Scientist: Which surface of the target does this binder cover?

Colleague: A largely hydrophobic stretch of strands, edged by loops, on ChrR, a negative regulator of transcription from Pseudomonadota. The structures and outcomes here all come from computer prediction, with no assay behind them.

Scientist: The target sequence is MTEGKSWDVDLDAALTPNGRDWQPFREGIEVSWIYRAENGGSSAAFLRYAPGATVPRHRHAGYEHILILNGSQIDDNGVHGAGTMMVSPPGTGHAVVSEEGCVVLAVWEKPVEFL

The starting minibinder, 69 residues long, is SAKEQARELIEHYQRRADQARRALERMERGGEPNDTPAARERLRAEMAIYNGLVSFTRTRARRKGIPLN

A model of the two together, with the target as the first chain:
């Protein structure tokens, strides 16, 4: 019936308790990799933030695209809720906190650098 | 503008998908030293992600009343 789709990543699985395999990423944050380059290349993953989790200030060596699937994140530009696509061009930097927790799709064209 | 930002994102995502597709095509022609099953799988996933981001961006623009093309 259904042939292969150009988009076969199941977003609902990331929002379902046992829908994907999660592993530690940072304090309060788990990751479920979609693809991961080894030597500083591009990666994509789902990230799951516990309430209160933070990411310290970091710099984007390449584009970072964050689609918020559930919950919200707070950064220098305000509060970003579900359905927001946050695009961070190369050379930008920010710190993030998720007071209520969130699940996001993250696409990194290059690894981020912590300051 | 919102229209210009959506167009720029779509073009960027299309370029990234094309880069992954061309890399797969080079592997299929043979002789690439980094041609592994894992590398091909990564490129297919990368292509799927960027193609999906094109579709997502177009759908979101339509829902917001932003005509593209």
């Amino acid at each position: 019936m259904t042939e292969g789709k150009s988009w076969d990543v199941d977003l609902d699985a990331a929002l379902t308790p046992n829908g994907r395999d999660w592993q530690p990423f940072r304090e309060g944050i788990e990751v479920s990799w979609i693809y991961r380059a080894e030597n500083g290349g591009s990666s994509a993953a789902f990230l799951r933030y516990a309430p209160g989790a933070t990411v310290p200030r970091h710099r984007h060596a390449g584009y970072e695209h964050i689609l918020i699937l559930n919950g919200s994140q707070i950064d220098d530009n305000g509060v970003h809720g579900a359905g927001t696509m946050m695009v961070s061009p190369p050379g930008t930097g920010h710190a993030v906190v998720s007071e209520e927790g969130c699940v996001v799709l993250a696409v990194w064209e290059k690894p981020v650098e912590f300051l | 503008s919102a229209k210009e930002q959506a167009r720029e994102l779509i073009e960027h995502y299309q370029r990234r998908a094309d880069q992954a597709r061309r890399a797969l095509e080079r592997m299929e022609r043979g002789g690439e030293p980094n041609d592994t099953p894992a590398a091909r799988e990564r490129l297919r996933a990368e292509m799927a992600i960027y193609n999906g981001l094109v579709s997502f961006t177009r759908t979101r623009a339509r829902r917001k009343g932003i005509p593209l093309n």

How do they meet?

Colleague: The binder's first helix lies against target Y63, H65, V87 and E109. Its second runs across target I34, Y35, V107, L67 and M85.

Scientist: Up, down or flat: predicted binding after E to K at position 46?

Colleague: Down, by a lot. Binder E46, on the second helix, rests against target Y35 and hydrogen-bonds to target S42. With lysine, the model cannot place the binder reliably. Reversing the charge and removing a hydrogen-bond acceptor may both hurt.

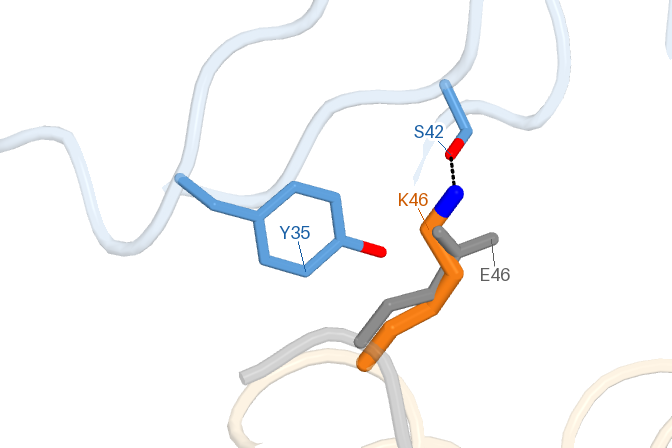
E to K at position 46 beside target Y35 and S42, with the old side chain gray, the new one orange and target residues blue. Each close-up shows one of several predicted models, with close polar atoms joined by dashes; the text follows the consensus of the predictions, so the two can differ.

Scientist: Say we engineer A to V at position 45. Gain, loss or no real change in predicted binding?

Colleague: A large loss. Binder A45 sits against target Y35, and the mutant's placement is uncertain. There may be too little room for a branched side chain, and valine also suits helices less well.

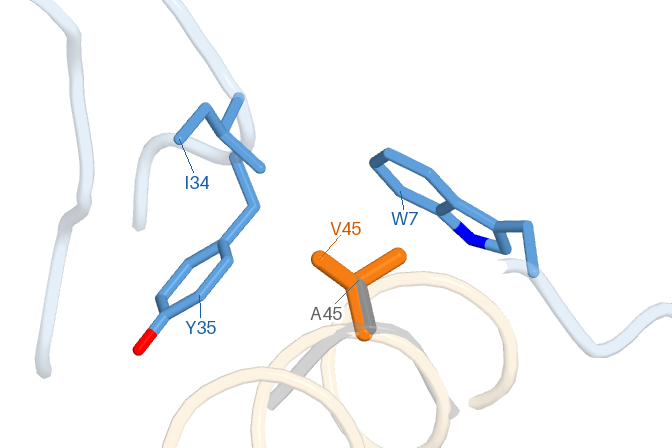
A to V at position 45, with target W7, I34 and Y35.

Scientist: I need a binder at least as good as the running best. Does Y to G at position 50 clear that bar?

Colleague: No, it is predicted to fall far short. Binder Y50 touches target V107 and E109 and hydrogen-bonds to the latter. Glycine offers neither ring nor hydroxyl and can loosen the helix, which may be why no dependable complex emerges.

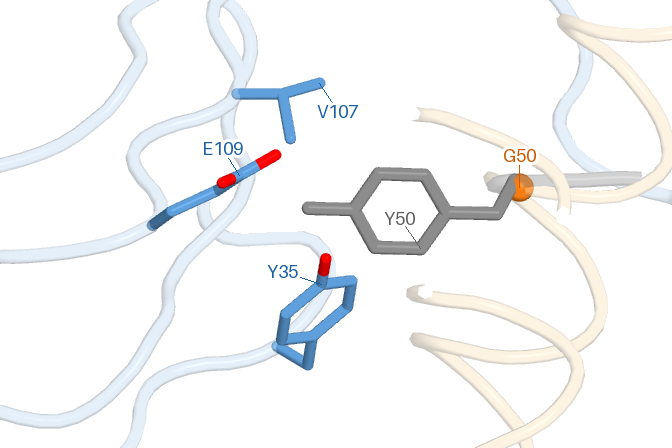
Y to G at position 50, overlaid on the earlier design's pose, with target Y35, V107 and E109.

Scientist: What would you expect from E to G at position 46?

Colleague: Expect much weaker binding, with no trustworthy arrangement. Glycine has no side chain to reach target Y35 or S42, so lysine's positive charge is probably not the whole story here.

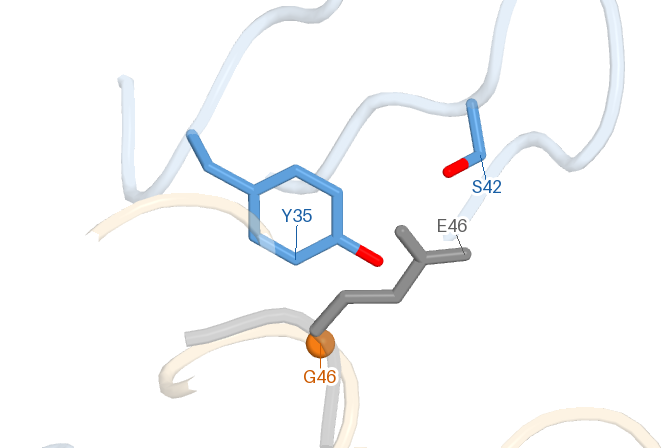
E to G at position 46, with target Y35 and S42.

Scientist: Will E to D at position 46 let the binder engage the target more strongly?

Colleague: No, far less strongly in the prediction, and its position is unresolved. Aspartate keeps the charge but is one carbon shorter, suggesting that reach toward target Y35 and S42 matters too.

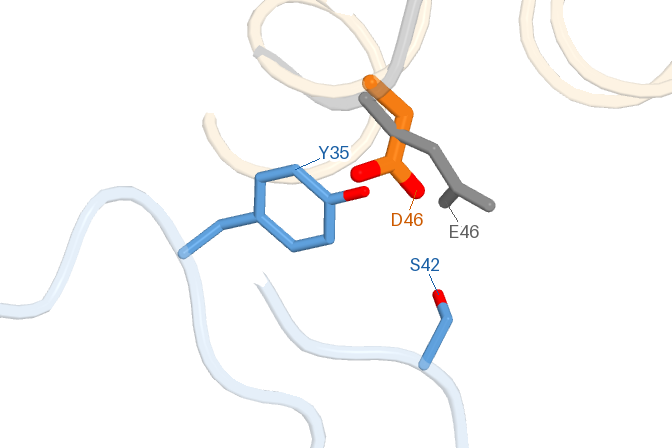
E to D at position 46, overlaid on the earlier design's pose, with target Y35 and S42.

Scientist: Should I prioritize A to Y at position 48?

Colleague: No, predicted binding falls. Binder A48 only grazes target S6, W7 and D8, near the start of that chain. The mutant has no reliable placement, perhaps because a large ring crowds that segment.

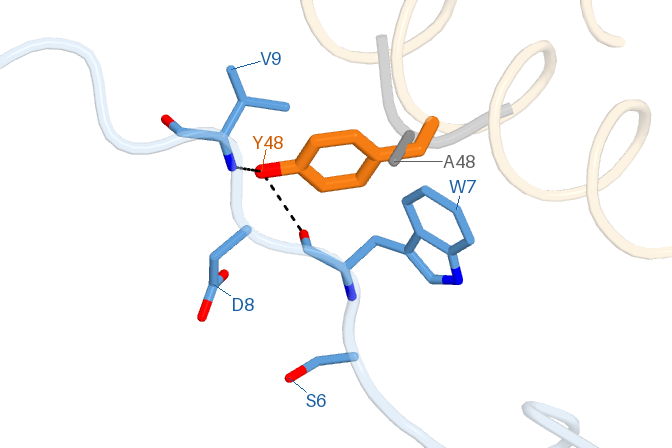
A to Y at position 48, with target S6, W7, D8 and V9.

Scientist: R to K at position 16: is predicted binding up, down or flat?

Colleague: Flat. Either side chain reaches from the first helix to target E109, and both offer a positive charge to that acid. Elsewhere, binder E41 and A45 gain contact with target W7, while binder R60 loses its hydrogen bond to the backbone of target G83. The edit is not kept.

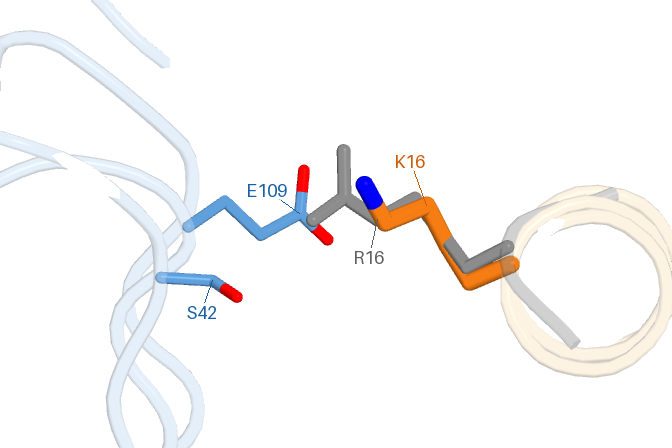
R to K at position 16, with target S42 and E109.

Scientist: Suppose we put in E to L at position 46. Gain, loss or no real change?

Colleague: A large predicted loss, without a credible complex. Leucine could in principle lie against target Y35, but its side chain cannot hydrogen-bond to S42. Hydrophobic bulk seems a poor substitute.

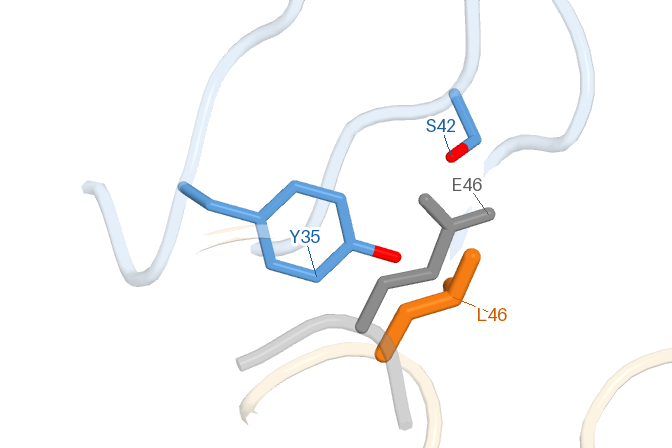
E to L at position 46, with target Y35 and S42.

Scientist: Does E to Q at position 46 at least match the running best?

Colleague: No, it is predicted to fall short, though by less than the other substitutions here, and its placement is also doubtful. Glutamine keeps the length and can hydrogen-bond, but is uncharged. I infer that the spot beside target Y35 and S42 favors both glutamate's reach and its charge.

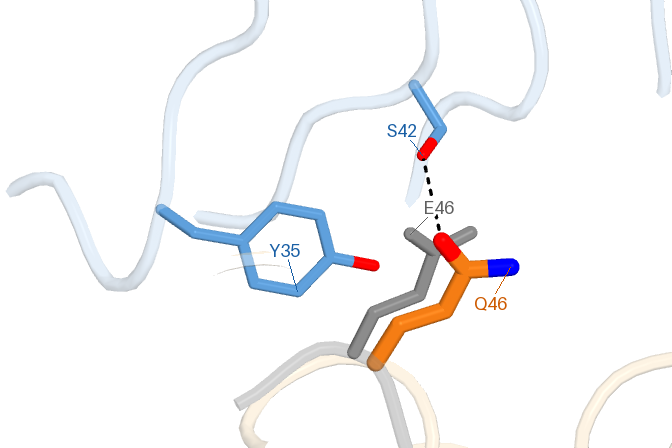
E to Q at position 46, with target Y35 and S42.

Scientist: What should I expect from L to P at position 53?

Colleague: Expect much weaker binding. Binder L53 only brushes target W7, M85 and V107, yet with proline the model finds no convincing fit. Proline may disrupt the second helix, besides removing leucine's hydrophobic reach.

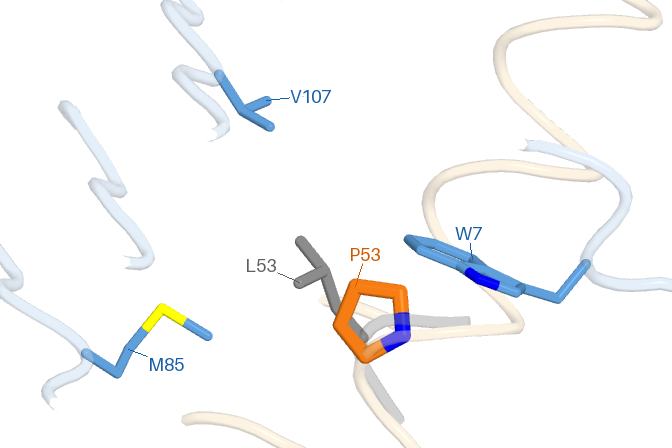
L to P at position 53, overlaid on the earlier design's pose, with target W7, M85 and V107.

Scientist: Will I to D at position 49 give the binder a stronger hold?

Colleague: No, a far weaker one is predicted, with no settled position. Binder I49 nestles among target V9, I34, Y35 and V107. Burying a charge among those hydrophobic side chains is probably costly.

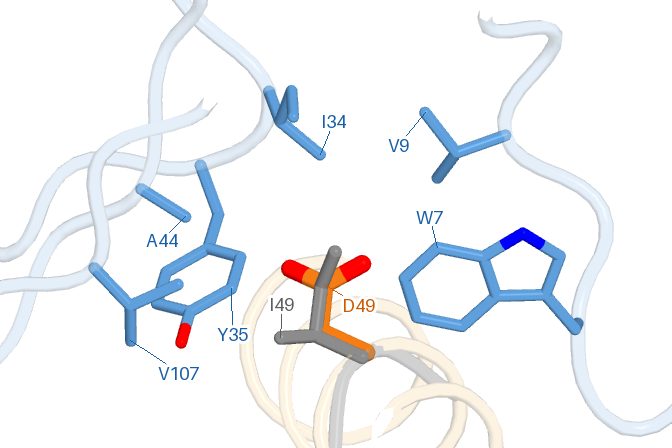
I to D at position 49, overlaid on the earlier design's pose, with target W7, V9, I34, Y35, A44 and V107.

Scientist: Is L to V at position 9 worth prioritizing?

Colleague: Not particularly; predicted binding is about the same. Binder L9 touches target V87, whereas the shorter valine makes no consistent target contact. That contact seems dispensable, and the starting design remains the running best.

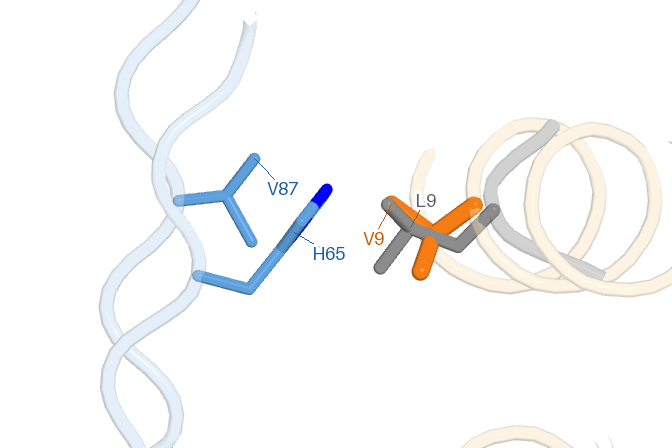
L to V at position 9, with target H65 and V87.

Scientist: Up, down or flat for predicted binding after L to T at position 53?

Colleague: Far down, and the binder's position becomes uncertain. Threonine is shorter, more polar and less suited to a helix. Taken with proline, this suggests that leucine matters for the helix or for covering target W7, M85 and V107, however light its contacts look.

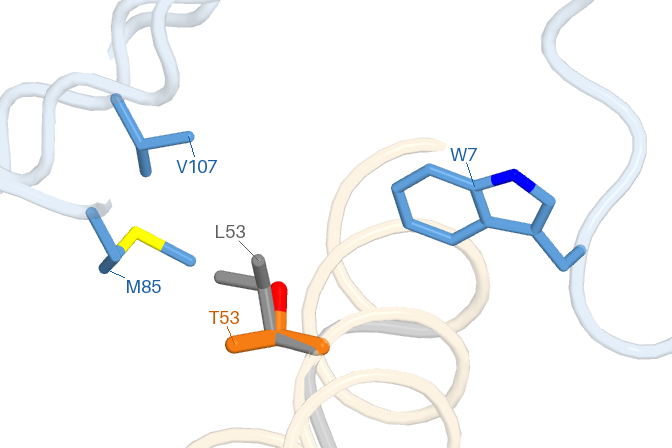
L to T at position 53, overlaid on the earlier design's pose, with target W7, M85 and V107.

Scientist: Say we make I to V at position 49. Gain, loss or no real change?

Colleague: A predicted gain, and this mutant becomes the running best. Valine keeps target V9, I34 and Y35, trading V107 for A44, while binder H12 loses touch with target Y63. Unlike aspartate, valine stays hydrophobic, and its smaller size may seat the helix better, though the contacts alone don't show why.

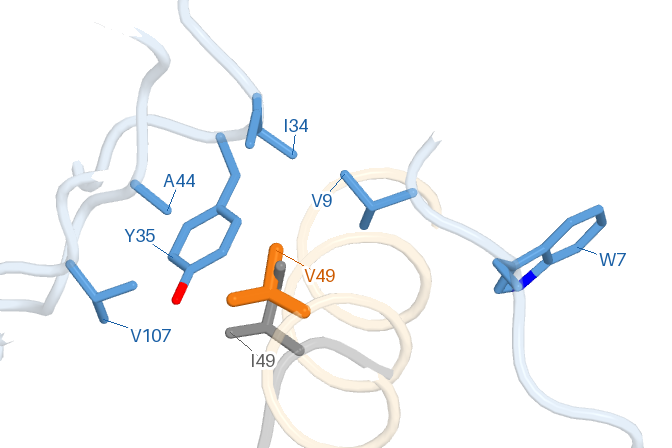
I to V at position 49, with target W7, V9, I34, Y35, A44 and V107.

Scientist: Does adding R to Y at position 42 meet the bar set by the running best?

Colleague: Yes, and it is predicted to surpass it. Binder R42 touches target Y35 and A37. Tyrosine keeps both, adds target R36 and hydrogen-bonds to the backbone of target S42. A rigid ring with a polar tip plausibly suits this junction of strand and loop. The edit is carried forward with V49.

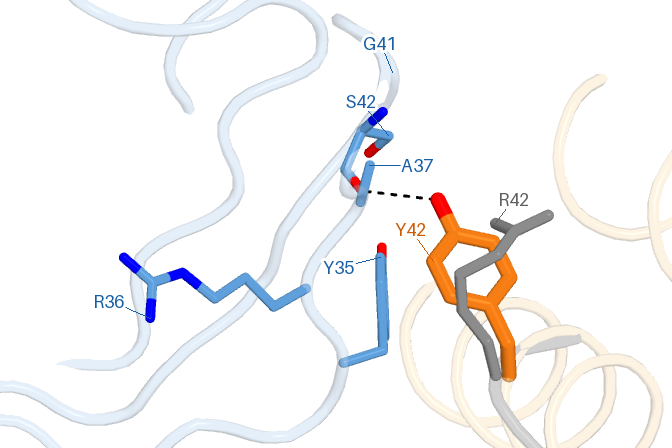
R to Y at position 42, with target Y35, R36, A37, G41 and S42.

Scientist: What would you expect from Y to E at position 13 on top of that?

Colleague: Expect much stronger binding, so this edit stays too. In the running best, binder Y13 touches target H65 and M85 and hydrogen-bonds to H65. Glutamate gives up M85 but keeps the histidine contact and bond, for which a carboxylate may be the better partner.

The fit also shifts. Binder L9 and H12 now touch target Y63, and binder V49 reaches target V107. Meanwhile binder H12 loses its hydrogen bond to target E109, and binder R44 and A48 lose contact with target W7. The benefit may therefore not be purely local.

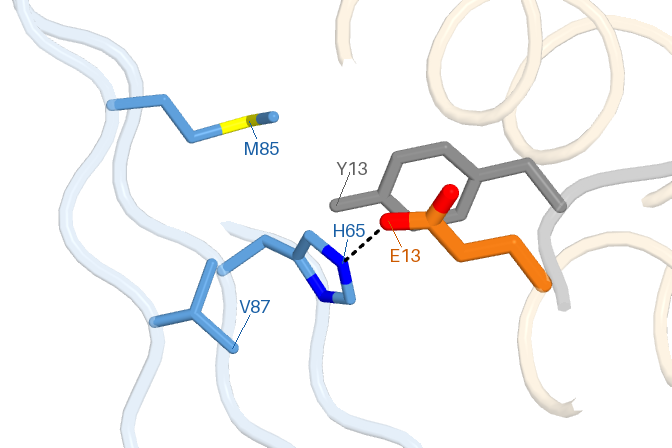
Y to E at position 13, with target H65, M85 and V87.

Scientist: Which design comes out best overall?

Colleague: The one combining I to V at position 49, R to Y at position 42 and Y to E at position 13. It is predicted to bind far better than the start, with a confidently modelled interface.

Its sequence is SAKEQARELIEHEQRRADQARRALERMERGGEPNDTPAAREYLRAEMAVYNGLVSFTRTRARRKGIPLN

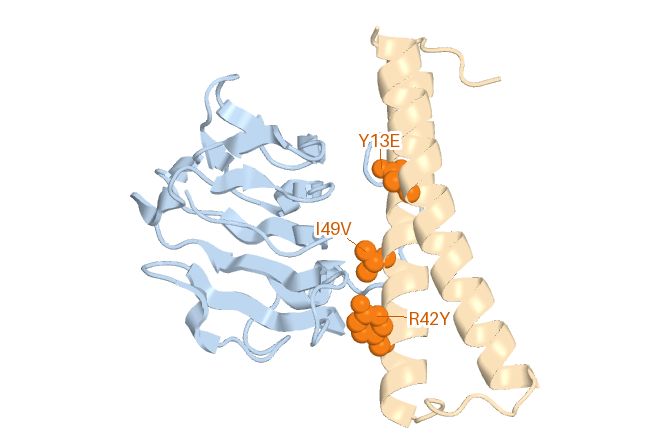
The whole final complex, with the target pale blue, the binder pale orange and the side chains that differ from the start as orange spheres.

Scientist: So what does this target want from a binder?

Colleague: The predictions favor an intact second helix with a hydrophobic center: binder V49 against target Y35, A44 and V107, Y50 against V107, and L53 over W7, H65, M85 and V107. Binder F56 and R60 extend the interface around target M85, though neither is varied here.

Around target Y35, they favor tyrosine at binder position 42, a small alanine at 45 and glutamate at 46. That glutamate's hydrogen bond to target S42 is absent from the final model, so its role is not fully explained. On the first helix, they favor glutamate at 13 facing target H65, while 9 tolerates valine and 16 tolerates lysine.

They argue against extra bulk at binder positions 45 and 48, replacing E46, a negative charge at 49, glycine at 50, and proline or threonine at 53.